The target is a four-helix bundle protein. Its binding site runs along the helices and takes in the start of the chain, mixing exposed nonpolar side chains with polar and charged ones, many of them lysines.

Target sequence: MALSNELPVYVETYHYIQAVIDTQKNFPRDVKHTVGQEWIKIAISLPTFIVKANMFKSEREAYLTDFICEFEHCKLIVRLAGDNRWISRKQQSNLMYLEATIGKQVTAWKNASKKKYRKRTSADETD

The starting design is a 79-residue minibinder: SDDDDEDEQIAVMAKADAEELQKALDDGSIDVLERFGEKLALFAKNLGLSPEETREYAEGIKAGDKEVIEKVVELMRSL

Predicted complex (target, then binder):
Amino acid sequence: MALSNELPVYVETYHYIQAVIDTQKNFPRDVKHTVGQEWIKIAISLPTFIVKANMFKSEREAYLTDFICEFEHCKLIVRLAGDNRWISRKQQSNLMYLEATIGKQVTAWKNASKKKYRKRTSADETD
Amino acid sequence: SDDDDEDEQIAVMAKADAEELQKALDDGSIDVLERFGEKLALFAKNLGLSPEETREYAEGIKAGDKEVIEKVVELMRSL
Repeated sequence: MALSNELPVYVETYHYIQAVIDTQKNFPRDVKHTVGQEWIKIAISLPTFIVKANMFKSEREAYLTDFICEFEHCKLIVRLAGDNRWISRKQQSNLMYLEATIGKQVTAWKNASKKKYRKRTSADETD
Repeated sequence: SDDDDEDEQIAVMAKADAEELQKALDDGSIDVLERFGEKLALFAKNLGLSPEETREYAEGIKAGDKEVIEKVVELMRSL
């Protein structure tokens, strides 16, 4: 759906993926094709949760929770990359800023979804 | 409807972004301001901006224009 790729959180996630691809090039050879490839794989999978959350309103909270869980793997890899000095402090700061921005948007979207569908679900369950 | 849901979702994201835009201004984060300027069009319909206004505000954000940025933050917060 064209609307999914126009959502602000989708656009920011695309920028994050670009940053991941660019930054993992700096990983030492020993980890580029293991940790670096895992990071790219997870990052590329993130938009799928946004698309599904956009398409399936009743399951939106669950898909956004899946996004958050997978995104925590990305955040761990960025922390490890910084701690092991695989990337510069500037690269790490940029990645963490994108992670914070995306995370706040996803959390806000999930919370809005919970309030809307919690009311609807409670009414249905009483029947 | 799907249109109402899309507008509501974009408004929720805009409010979250308003705080990050203000922070980027306060921190002087030029790369972040440029990125916000490029994505302003995603909120233009919800902010009531014409294409010309969107271009003008986007350039102001990229340039670090405090008055423009604070205006955009206020518009986003009010969604």

The binder's first helix lies across target Pro8, Gln105 and Trp109, while its second meets target Val11, Glu12 and Tyr97. Every structure and outcome here is a prediction, with no experimental measurement behind it. Each candidate is made from the best design so far and compared with it.

The first candidate changes Ser29 to Glu in a binder loop, and predicted binding improves. Serine has no steady partner there, whereas glutamate forms a salt bridge with target Lys90 and rests against target Tyr97. Its length and negative charge probably let the loop reach a part of the site it was missing. Binder Asp27 also gains a hydrogen bond to Tyr97. Glu29 is carried forward.

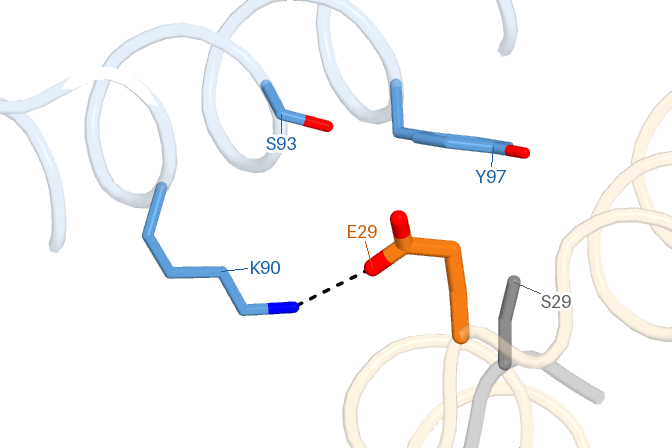
Ser29 to Glu, with the old side chain in gray, the new one in orange, and target Lys90, Ser93 and Tyr97 in blue. Only one of the repeated predictions is pictured each time, with dashes for its possible hydrogen bonds; the description keeps to bonds found in a majority of the models.

Changing Asp17 to Pro in the binder's first helix makes the modelled interaction much weaker. Aspartate lies against target Gln105 and hydrogen-bonds to it, but with proline no reliable bound arrangement emerges. Proline lacks the backbone hydrogen that a helix depends on, so it may distort the segment carrying much of the interface.

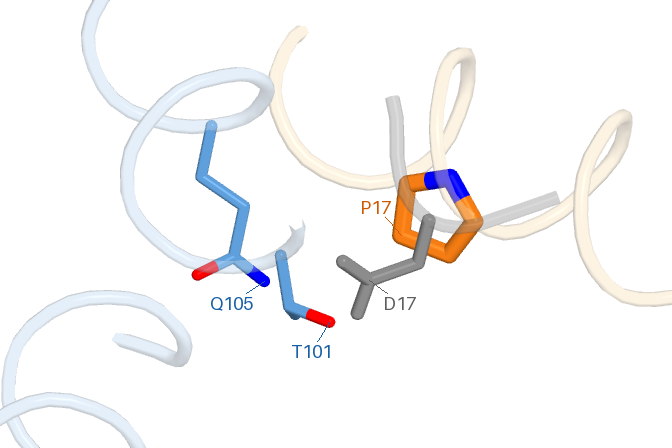
Asp17 to Pro, beside target Thr101 and Gln105.

Mutate Asp17 to Ser, and the design is expected to bind about as well as the best design so far. Serine only grazes target Gln105, losing the hydrogen bond. Nearby, binder Glu20 trades its salt bridge with target Lys104 for a hydrogen bond to target Thr101. Gains and losses may cancel, and Asp17 stays.

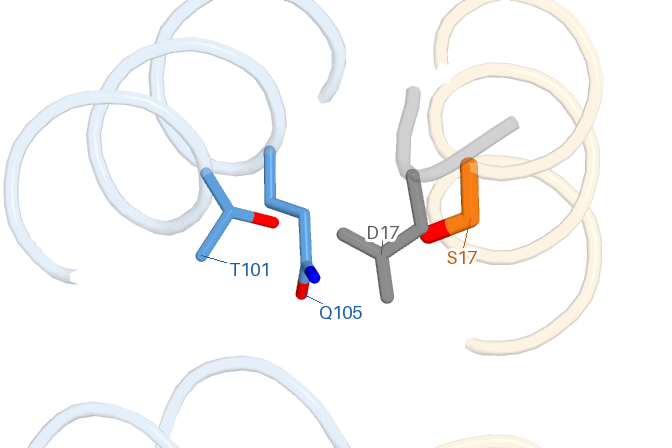
Asp17 to Ser, beside target Thr101 and Gln105.

After Glu8 to Arg in the first helix and Leu42 to Asp in the second, predicted binding falls sharply. Binder Glu8 normally pairs with target Lys116, and Leu42 covers target Pro8 and Val11, but this candidate cannot be placed with confidence. Arginine would bring like charges together, and aspartate would put a charge on a nonpolar patch. Either or both could be responsible.

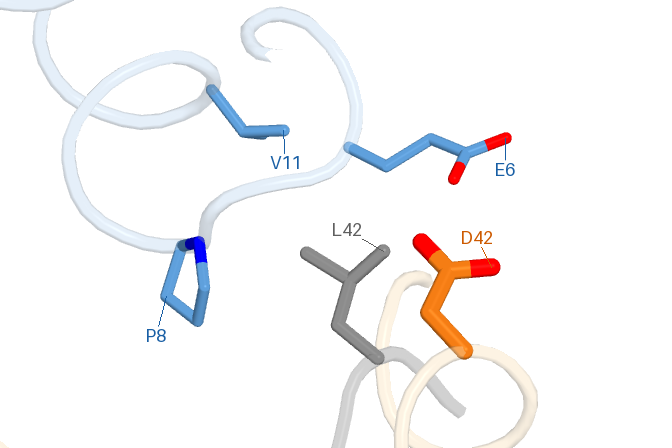
Leu42 to Asp, with the variant laid onto the earlier design's pose near target Glu6, Pro8 and Val11.

Relative to the best design so far, Glu8 to Phe makes the computed interaction neither stronger nor weaker. The salt bridge to target Lys116 disappears, and the ring instead lies against that lysine and target Ala112. Lysine has a long hydrocarbon stem, so nonpolar contact plausibly makes up for the lost charge pairing. The mutation is not kept.

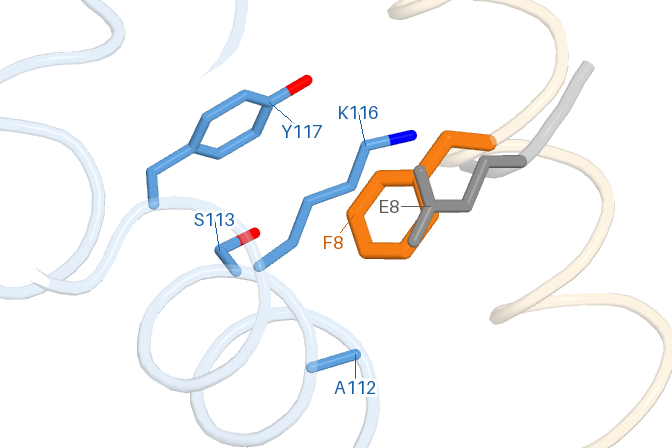
Glu8 to Phe, with target Ala112, Ser113, Lys116 and Tyr117.

Combine Gln9 to Glu with Glu20 to Val, both in the first helix, and the result is a weaker predicted binder. Gln9 hydrogen-bonds to target Arg60 and Trp109. Glutamate forms a salt bridge with the arginine and still touches the tryptophan, but loses the hydrogen bond to it, while binder Asp5 loses its own bridge to Arg60. Val20 gives up charge pairing with target Lys104 and sits against that residue and target Tyr97. This pair alone cannot show which mutation costs more, and both are set aside.

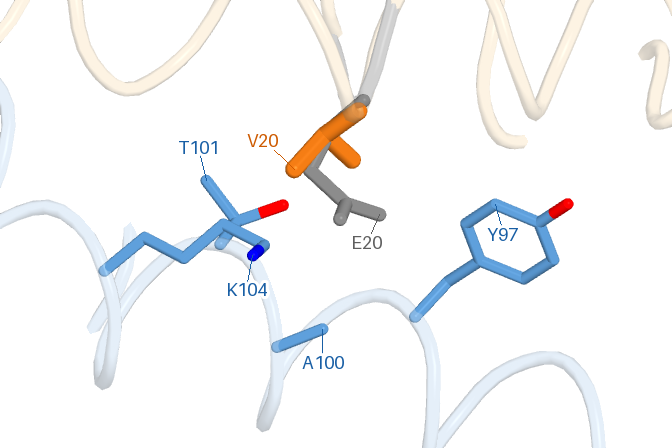
Glu20 to Val, among target Tyr97, Ala100, Thr101 and Lys104.

Modelled binding after Ala16 to Trp is greatly reduced. The alanine, in the binder's first helix, fits against target Lys104, and with tryptophan there is no dependable model of the complex. Where a methyl group already reaches the target, a large double ring probably has no room.

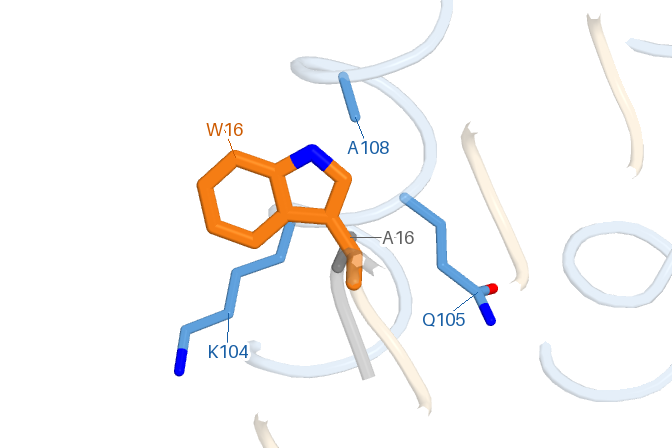
Ala16 to Trp, facing target Lys104, Gln105 and Ala108.

Back in the binder's loop, Glu29 to Asp weakens the predicted interaction. Aspartate has the same charge but is one carbon shorter, and it holds on to neither target Lys90 nor target Tyr97. Taken with the original serine, this suggests that the position needs reach, and that negative charge alone is not enough.

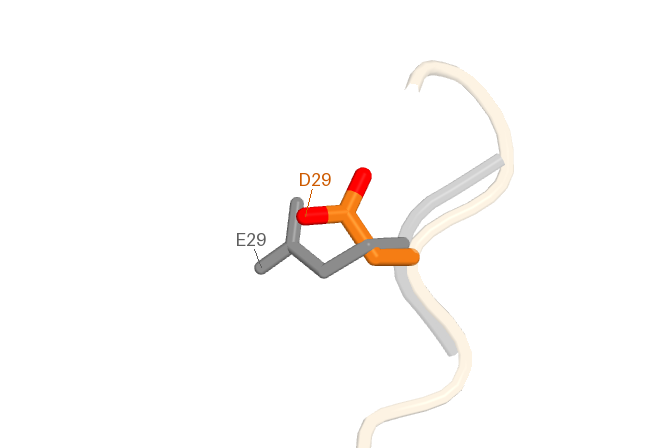
Glu29 to Asp, with the old binder laid onto the new pose and no target residue close enough to be drawn.

Switch Met13 to Thr, and the design ends up a far weaker binder in the prediction. From the first helix, methionine nestles among target Leu7, Pro8, Val9, Gln105 and Trp109. The threonine candidate finds no convincing position on the target. A short, branched, partly polar side chain is unlikely to fill the space that a long, flexible, nonpolar one occupies.

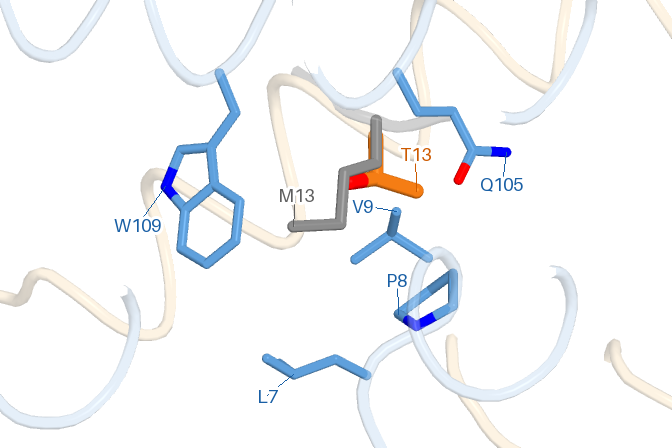
Met13 to Thr, surrounded by target Leu7, Pro8, Val9, Gln105 and Trp109.

With Gln9 to Leu, computed binding drops steeply. The binder's glutamine lies on target Trp109 and hydrogen-bonds to both it and target Arg60, whereas the leucine candidate's placement is uncertain. Leucine is similar in size but cannot make those bonds. The polar amide therefore seems to matter, even beside an aromatic ring.

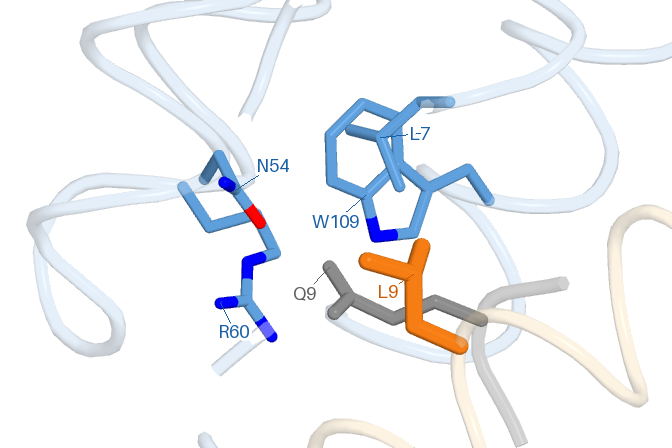
Gln9 to Leu, with target Leu7, Asn54, Arg60 and Trp109.

Together, Ile10 to Phe and Ala16 to Ser in the first helix make the modelled interaction weaker. Phenylalanine keeps isoleucine's contact with target Pro8 and adds target Ala2. Serine only brushes target Lys104 and Gln105, where alanine sat against the lysine. Binder Gln9 also loses its hydrogen bonds, which hints that the helix shifts, though neither mutation can be singled out as the cause.

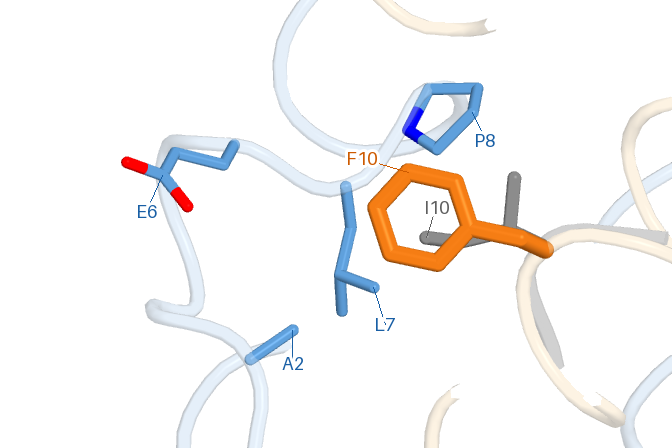
Ile10 to Phe, near target Ala2, Glu6, Leu7 and Pro8.

Change Phe43 to Trp in the second helix, and expected binding stays about level with the best design so far. Phenylalanine hardly reaches target Pro8, while the larger ring settles against it. Other contacts rearrange, notably around binder Glu20. An added contact need not bring a net benefit, and Phe43 remains.

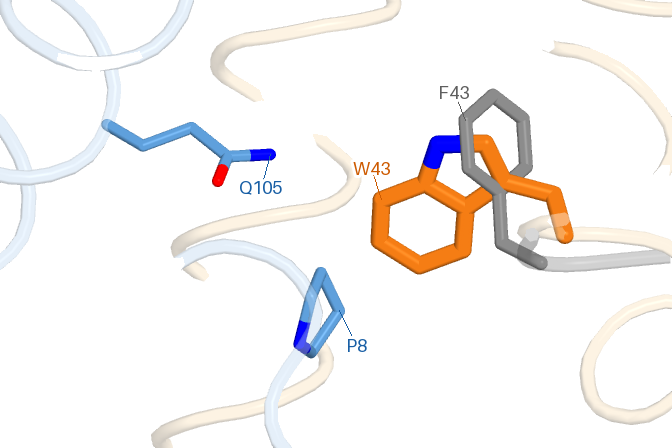
Phe43 to Trp, with the old binder laid onto the new pose beside target Pro8 and Gln105.

Predicted binding after Val12 to Tyr is much poorer. This first-helix valine rests on target Ala108 and Ala112, and tyrosine leaves the complex without a trustworthy structure. The small alanines let the helices approach closely, so a bulky ring would probably push them apart.

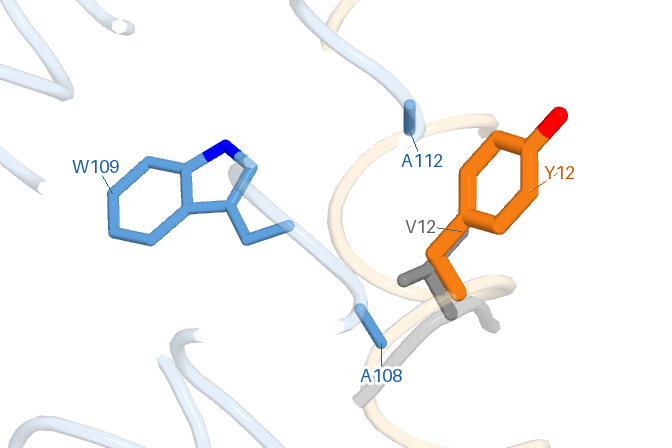
Val12 to Tyr, opposite target Ala108, Trp109 and Ala112.

Pairing Glu20 to Val in the first helix with Lys39 to Leu in the second makes the computed interaction stronger. The salt bridges to target Lys104 and Glu12 are lost, but Val20 lies against target Tyr97 and Lys104, and Leu39 against target Pro8, Val11 and Glu12. Binder Ala24 also meets Tyr97, and Glu29 gains a hydrogen bond to target Ser93. Covering nonpolar surface may be worth more here than charge pairs that compete with water. Neither mutation is tested alone, so they share the credit and both are carried forward.

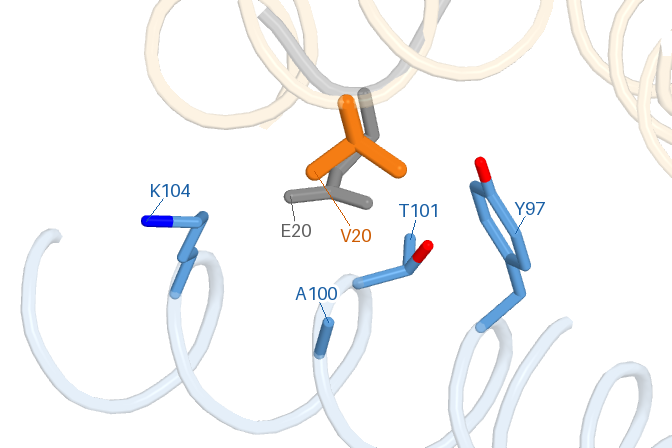
Glu20 to Val, with target Tyr97, Ala100, Thr101 and Lys104.

Introduce Asp17 to Ser on this new background, and the design becomes a stronger predicted binder. This time serine keeps the hydrogen bond to target Gln105, with less bulk and no charge. No new contact explains the gain, but a neutral side chain may be easier to bury now that positions 20 and 39 are nonpolar. The same mutation made little difference earlier, so its value depends on its surroundings. Ser17 is kept.

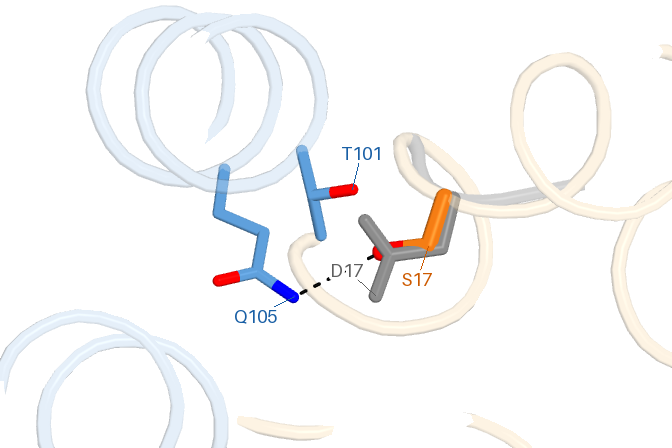
Asp17 to Ser, shown with target Thr101 and Gln105.

After Ser17 to Gln, modelled binding is far lower. Glutamine leans on target Thr101 and gives up the hydrogen bond to target Gln105. Farther away, binder Asp5 loses its salt bridge with target Arg60, and binder Arg35 its hydrogen bond to target Asn94. Both serine and aspartate can bond to Gln105, so glutamine may simply be too long.

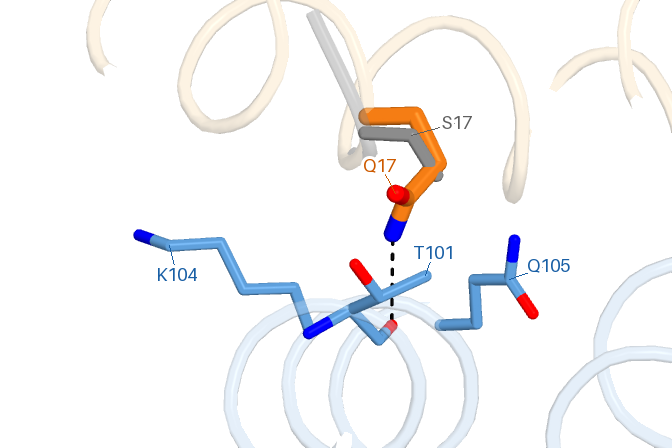
Ser17 to Gln, near target Thr101, Lys104 and Gln105.

Compared with the best design so far, Glu8 to His makes the predicted interaction much weaker. Histidine loses the salt bridge to target Lys116 and only skims target Ala112. Phenylalanine lost the same bridge without harm on an earlier background, but it lay against both residues. Histidine seems to offer nothing in exchange, though the contacts do not fully explain so large a drop.

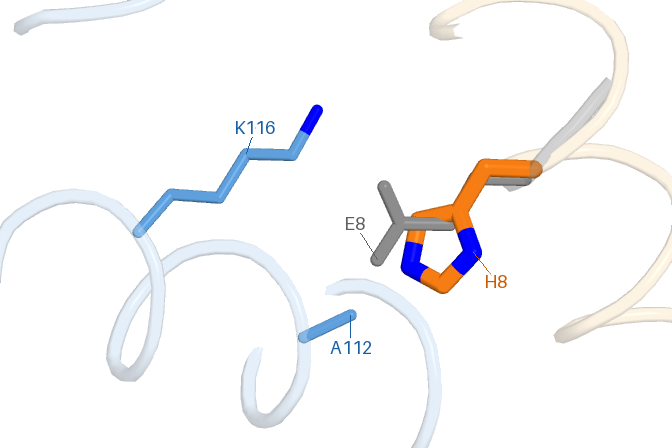
Glu8 to His, beside target Ala112 and Lys116.

Mutate Val32 to Ile and Arg35 to Asn in the second helix, and the design is expected to bind far more weakly. Isoleucine touches target Tyr97 just as valine does. Arginine pairs with target Glu12, hydrogen-bonds to Asn94 and stretches over His15 and Leu98, whereas asparagine scarcely reaches Leu98. Losing that network is a plausible cause, but the mutations are not tested separately, and neither is kept.

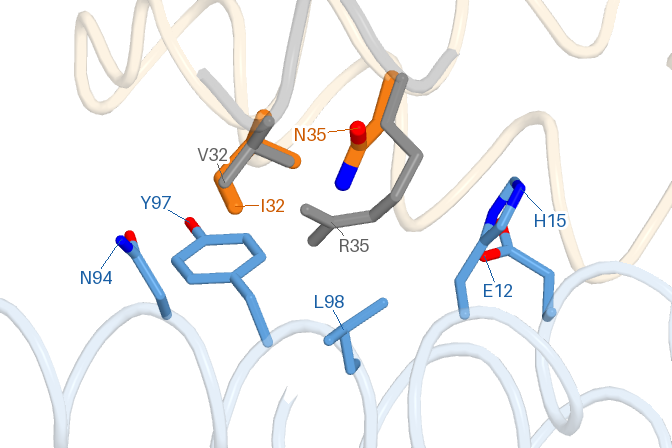
Arg35 to Asn and Val32 to Ile, with target Glu12, His15, Asn94, Tyr97 and Leu98.

The best design overall carries Asp17 to Ser, Glu20 to Val, Ser29 to Glu and Lys39 to Leu. It is predicted to bind far better than the starting design, and its interface is modelled with confidence.

Final sequence: SDDDDEDEQIAVMAKASAEVLQKALDDGEIDVLERFGELLALFAKNLGLSPEETREYAEGIKAGDKEVIEKVVELMRSL

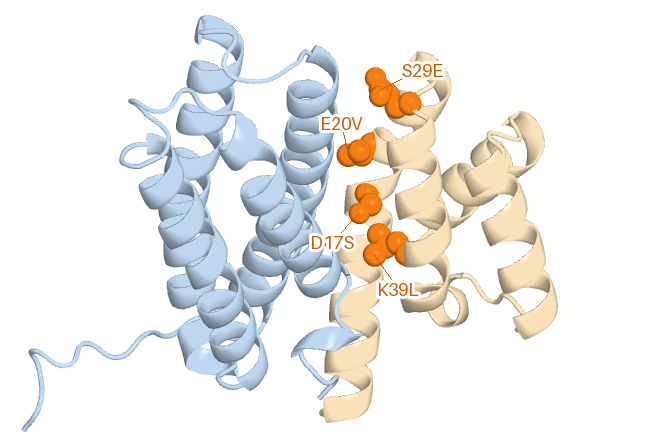
The whole final complex, with the target in pale blue, the binder in pale orange and the side chains that differ from the start as orange spheres.

Against this target, the predictions favor a closely fitted first helix. Binder Met13 supplies a long nonpolar side chain between target Pro8 and Trp109, Val12 and Ala16 stay compact, and Gln9 offers an amide to target Arg60 and Trp109. Binder position 17 does best with a small, neutral hydrogen-bonding partner for target Gln105 once positions 20 and 39 are nonpolar. Position 8 appears to need contact with target Lys116, through either charge or packing.

Across the rest of the site, they favor binder Val20 and Leu39 together, covering the surfaces around target Tyr97 and Val11, and a glutamate at binder position 29 long enough to reach target Lys90. Binder Arg35 and Leu42 look worth preserving, although that evidence comes from paired mutations. The changes to avoid are proline within the first helix, large rings at binder positions 12 and 16, shorter side chains at 13 and 29, a longer one at 17, histidine at 8, and a purely nonpolar replacement for Gln9.